The target is RNA 2',3'-cyclic phosphodiesterase from Fodinibius.

Target sequence: MRLFIALPISESIKTQLAELKQPMDGVHWQSPDQMHLTLKFLGETKESPAQQLTDYLTNIEHPVLSLTINKLGTFPQSKKPRVLWAGIKKNDSLTTLHEKIEQLCTSLGFDPENRSFIPHITLARMKDVSKEDIAPFINQHEQFHISDILVDQFVLYESRLGSDGAIHHQLQNIKLEKH

Starting binder, a nanobody numbered sequentially along its chain: EVQLVESGGGVVQPGGSLRLSCAASGFTSSTNIEYWYRQAAGIERELIASISESDVKFYVKSVKGRFTISRDNSENTMYLQMNSLRAEDTGLYYCAKYEMTPISGDFGVYTFIRYWGQGTLVTVSS

All structures and outcomes described here are computed predictions, and none has been measured in an experiment.

## Variant 1: F58->R

In CDR2 of the starting binder, which is the first reference, F58 rests against the target's N59, I60 and L104. The binder is changed by F58->R, and what follows for predicted binding is severe impairment.

The model no longer places the binder reliably, so no new contacts can be assigned. A charged side chain is probably a poor partner for the hydrocarbon of I60 and L104. The replacement is discarded.

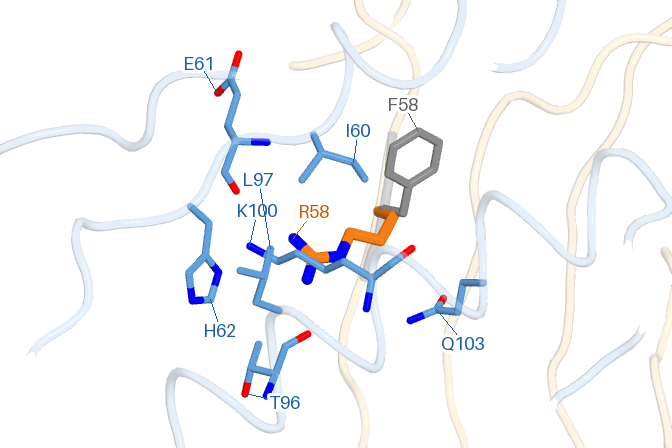
F58->R laid onto the reference pose, with the old side chain in gray, the new one in orange and target residues, including I60, K100 and Q103, in blue. These views use one predicted model apiece and draw its polar contacts as dashes; some don't hold up in repeat predictions, and the text doesn't count them.

## Variant 2: F58->L

F58->L exchanges the same ring, beside target N59, I60 and L104, for a branched aliphatic group. The result is likely a far better binder than the reference, and it becomes the new reference.

L58 keeps I60 and L104 as neighbours, gives up N59 and now touches target Q103. Leucine preserves the nonpolar character of the position, and its smaller size may let it settle more closely against the helix bearing Q103 and L104.

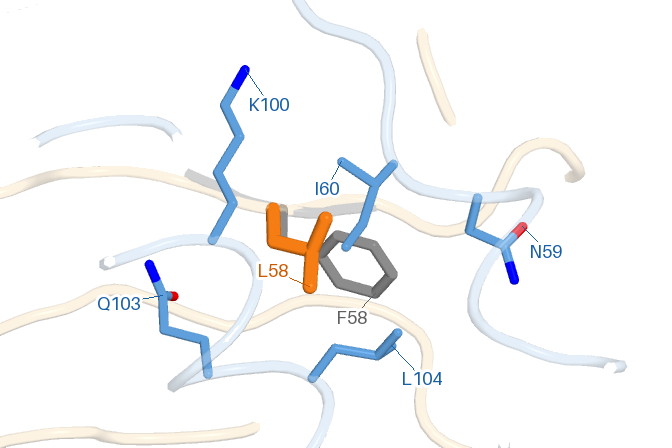
F58->L with target residues N59, I60, K100, Q103 and L104.

## Variant 3: R114->S

In the binder's CDR3, R114 donates hydrogen bonds to the backbone of target T106 and S107. For the R114->S variant, the computed strength of binding shrinks.

S114 makes no lasting contact with the target. Binder Y98 also leaves target P112, and binder Y35 shifts its hydrogen bond from target T106 to the backbone of Q103. Serine is presumably too short to reach the carbonyls near the end of the target helix, and its neighbours rearrange as a result. R114 stays.

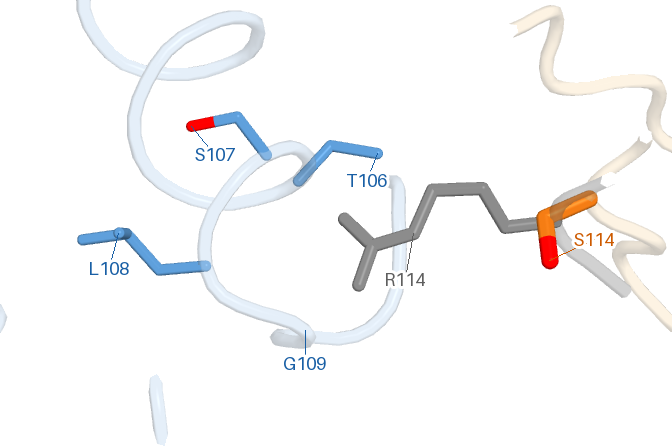
R114->S with target residues T106, S107, L108 and G109.

## Variant 4: Y35->E

Binder Y35, in CDR1, hydrogen-bonds to target T106 and lies against both T106 and S107. According to the structural model, Y35->E greatly decreases binding to the target.

E35 offers only a hydrogen bond to S107, and the surrounding contacts shift. Binder L47 moves from target S107 to target Y56, binder I33 picks up T106, and the backbone bond to target Q103 passes from binder I51 to S50, which loses its packing there. The likely lesson is that a carboxylate can accept a hydrogen bond but cannot supply the broad face of a ring. Y35 is retained.

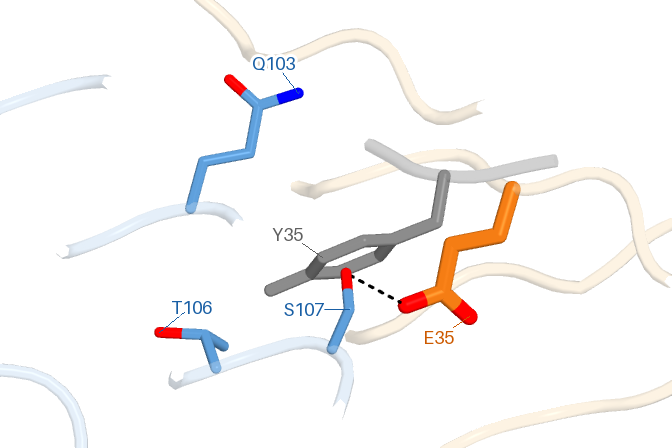
Y35->E with target residues Q103, T106 and S107.

## Variant 5: V56->Y

The side chain of binder V56, in CDR2, nestles against target T96, E99 and K100, while its backbone hydrogen-bonds to Q103. The V56->Y variant is predicted to be a much worse binder than the reference.

No dependable bound arrangement emerges. Valine sits close to the target helix, and the far larger tyrosine probably cannot fit without pushing CDR2 away. The reference keeps its valine.

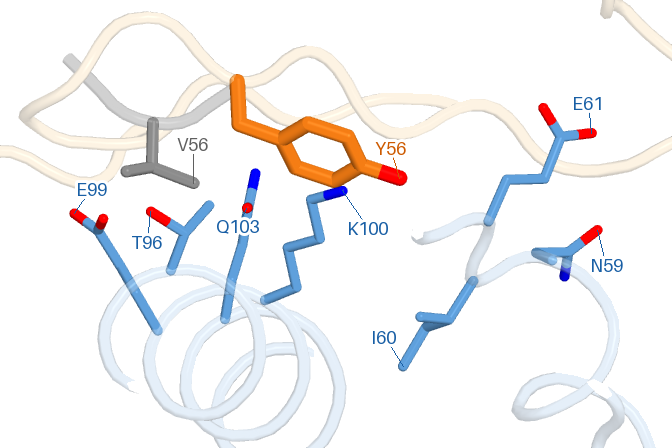
V56->Y with nearby target residues, including T96, E99, K100 and Q103.

## Variant 6: I51->L

Binder I51, also in CDR2, meets the target through a backbone hydrogen bond to Q103. With the replacement I51->L, the expected consequence is impaired binding.

L51 makes the same bond, so the contacts do not explain the loss. The replacement is not carried forward.

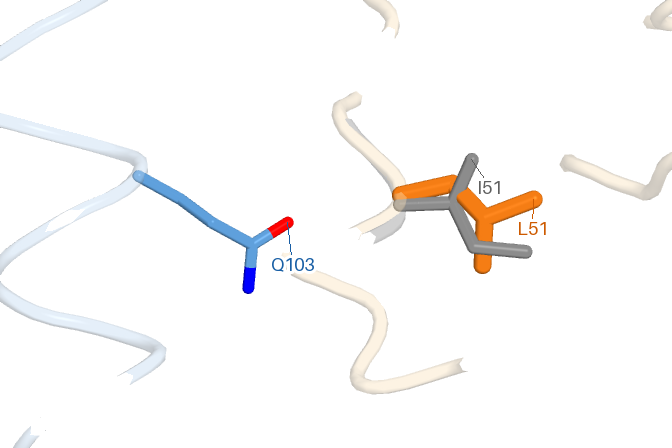
I51->L with target residue Q103.

## Variant 7: L58->S

L58->S puts a small hydroxyl-bearing side chain where the binder's leucine touches target I60, Q103 and L104. This is likely a far poorer binder than the reference.

The model cannot settle on a position for the variant. Serine probably leaves the nonpolar surface of I60 and L104 largely uncovered, which suggests that leucine's advantage over phenylalanine is more than a matter of being smaller. L58 remains.

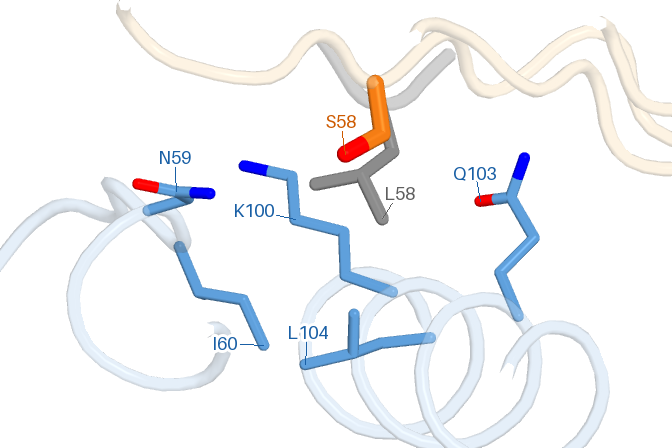
L58->S with target residues N59, I60, K100, Q103 and L104.

## Variant 8: L58->N

Asparagine is close in size and branching to binder L58, the partner of target I60, Q103 and L104, but ends in an amide. For the L58->N variant, the modelled strength of binding falls sharply, and leucine is kept.

Again the complex is too uncertain for contacts to be read. Because shape changes little here, polarity is the probable cause: burying an amide against hydrocarbon costs it its hydrogen bonds to water. A need for a nonpolar side chain also fits the arginine and serine results.

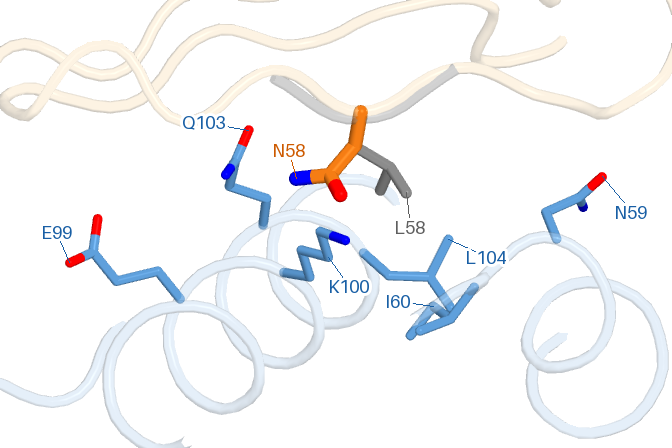
L58->N laid onto the reference pose, with target residues including I60, Q103 and L104.

## Variant 9: V109->R

Binder V109 lies in CDR3 and has no persistent contact with the target. According to the model, V109->R increases binding. The variant, which also carries F58->L, becomes the reference.

R109 finds no stable partner on the target either. Elsewhere, binder T31 comes to rest on target P112, and binder R114 loses its bond to the backbone of target T106. The benefit may be indirect, through a change in how CDR3 sits, but the contacts do not establish a cause.

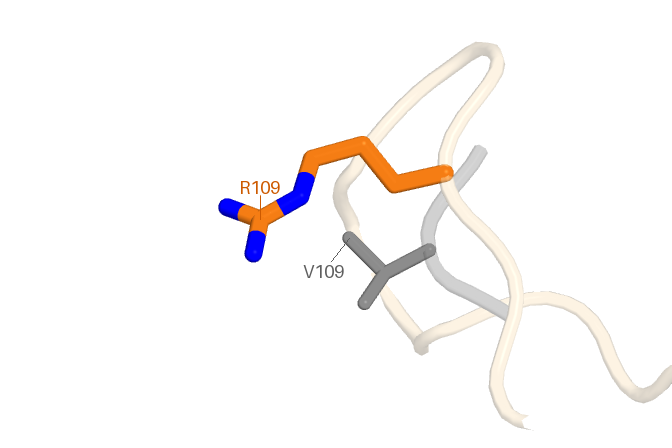
V109->R, with no target residue close enough to be drawn.

## Variant 10: K57->L

Binder K57, between V56 and L58 in CDR2, only grazes target K100. The K57->L variant is predicted to be about as good a binder as the reference.

L57 is just as marginal a neighbour of K100. The backbone of binder S52 gains a hydrogen bond to target Q103, and binder R114 regains its bond to the target's T106 backbone, without net benefit. This side chain seems too peripheral for its charge to matter much. The reference is unchanged.

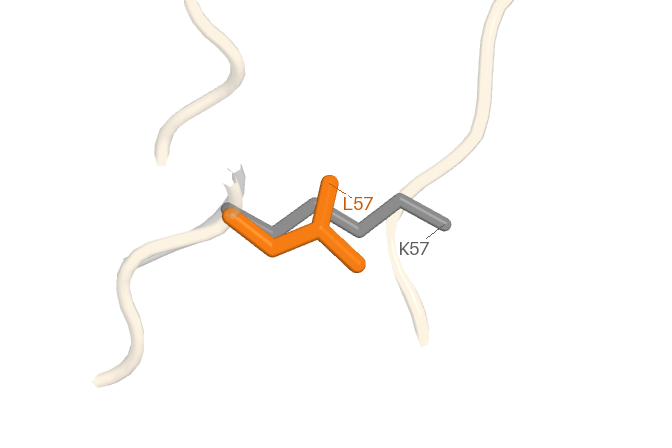
K57->L, with no target residue near enough to appear.

## Variant 11: G108->L

G108, in the binder's CDR3, makes no sustained contact with the target. The binder is changed by G108->L, and the prediction is essentially no net effect on binding.

L108 likewise does not engage the target. The loop apparently has room for a larger residue, but added nonpolar surface earns nothing without a partner to cover. The glycine stays.

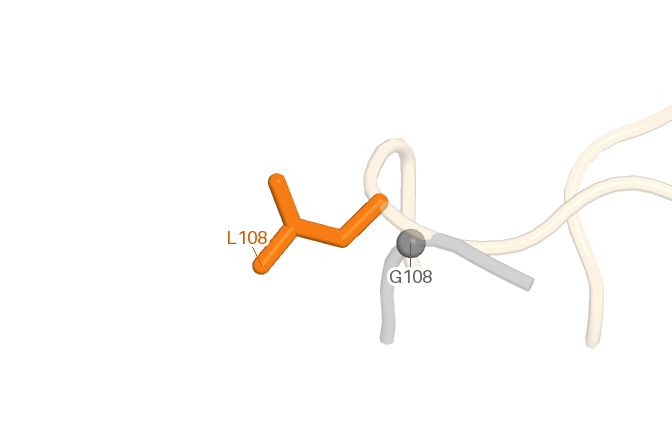
G108->L, with no target residue within drawing distance.

## Variant 12: S52->D

S52->D alters a CDR2 serine of the binder that hydrogen-bonds to target E99 and leans on Q103. The variant is likely a much poorer binder than the reference.

It has no well-defined placement on the target. Serine can donate a hydrogen bond to the carboxylate of E99, whereas ionized aspartate cannot and brings a like charge beside it. The lost bond and the repulsion together are a plausible explanation. S52 is retained.

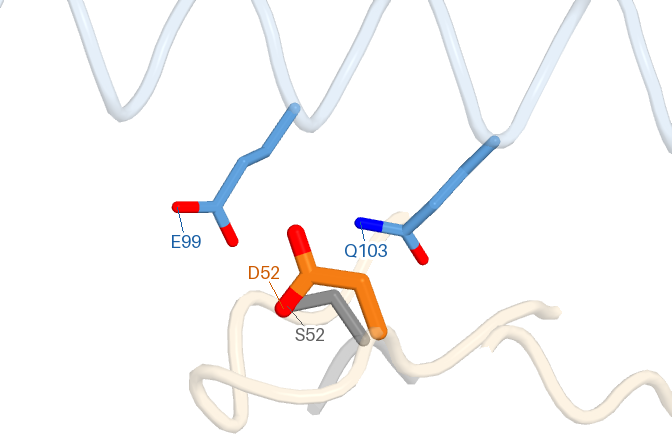
S52->D laid onto the reference pose, with target residues E99 and Q103.

## Variant 13: S50->H

Binder S50, at the start of CDR2, sits against target Q103 and hydrogen-bonds to it. For the S50->H variant, the expected strength of binding drops steeply.

The model yields no trustworthy complex. Histidine can form hydrogen bonds too, so bulk is the likelier problem: Q103 is already surrounded by binder I33, S52 and L58, and there is probably little space for a ring. The serine remains.

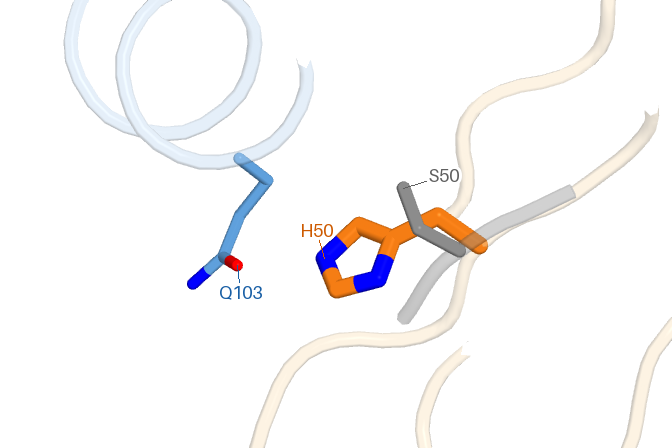
S50->H with target residue Q103.

## Variant 14: I51->Y

I51->Y introduces an aromatic ring at the binder position whose backbone bonds to target Q103. In the model, this leaves binding to the target about the same.

Y51 only brushes Q103, binder S52 no longer packs against that residue, and binder V56 loses target K100. The contacts do not show why these losses cost so little. The replacement is not adopted.

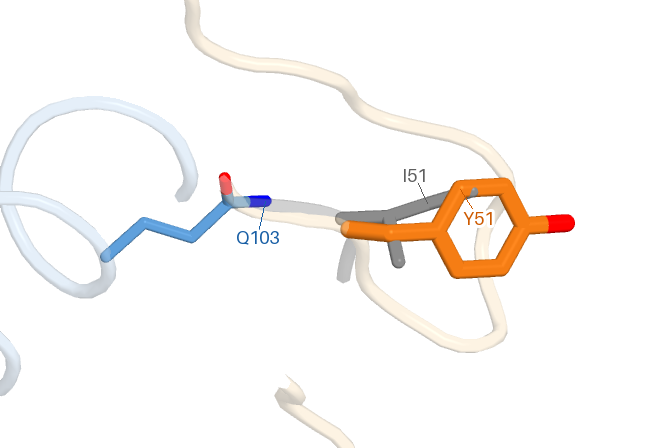
I51->Y with target residue Q103.

## Variant 15: I51->L alongside R109

I51->L is now made in the reference that carries R109, where the backbone of binder I51 still bonds to target Q103. The variant is predicted to be a worse binder than the reference.

L51 keeps that bond, and the backbone of binder S52 gains one to Q103, but binder L58 parts from Q103 and binder T31 from target P112. Since tyrosine is tolerated here, size alone cannot explain why leucine fares worse in both backgrounds. Its particular shape may subtly reposition CDR2, although this is uncertain. I51 is kept.

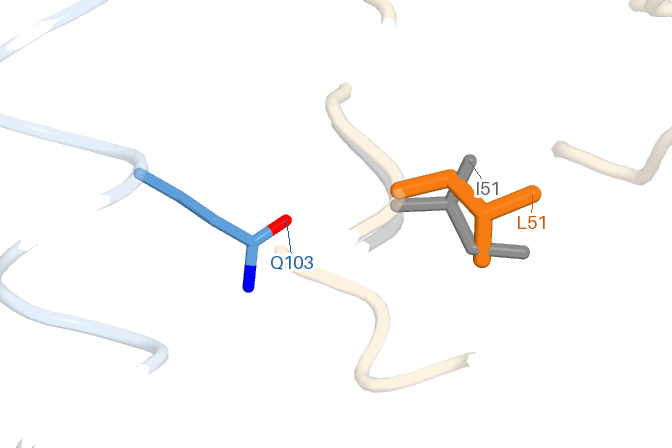
I51->L in the binder, shown with target residue Q103.

## What the target wants from a binder

The best design overall carries F58->L/V109->R. It is predicted to bind far better than the starting nanobody, and its interface is modelled with confidence.

Final sequence: EVQLVESGGGVVQPGGSLRLSCAASGFTSSTNIEYWYRQAAGIERELIASISESDVKLYVKSVKGRFTISRDNSENTMYLQMNSLRAEDTGLYYCAKYEMTPISGDFGRYTFIRYWGQGTLVTVSS

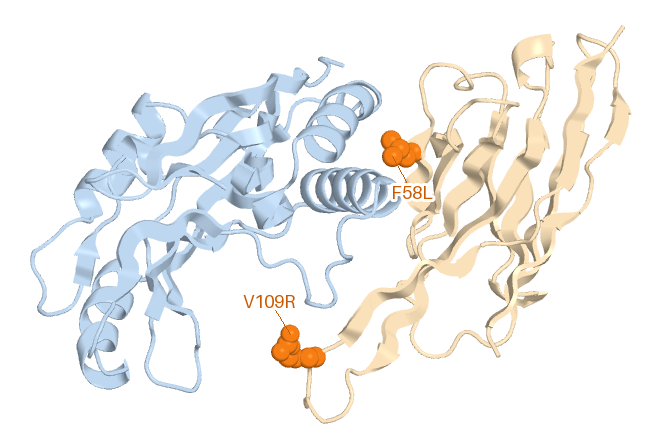
The whole final complex, with the target in pale blue, the binder in pale orange and the side chains changed by F58->L/V109->R as orange spheres.

The modelled interface centres on the target helix that runs through E99, Q103 and S107. The predictions favor a nonpolar side chain at binder position 58 to cover target I60 and L104, with leucine the best of those tried. Nearby they favor compact residues in the binder: serines at 50 and 52 to hydrogen-bond with target Q103 and E99, and valine at 56 to lie against the helix. Toward target T106 and S107, they favor the ring of binder Y35 and the long hydrogen-bond donor R114. Arginine is also preferred to valine at binder position 109, apparently for indirect reasons.

The predictions disfavor polar or charged residues at binder position 58, added bulk at 50 or 56, a carboxylate at 35 or 52, a short side chain at 114 and leucine at 51. Leucine at 57 or 108 and tyrosine at 51 are tolerated, but bring no predicted gain.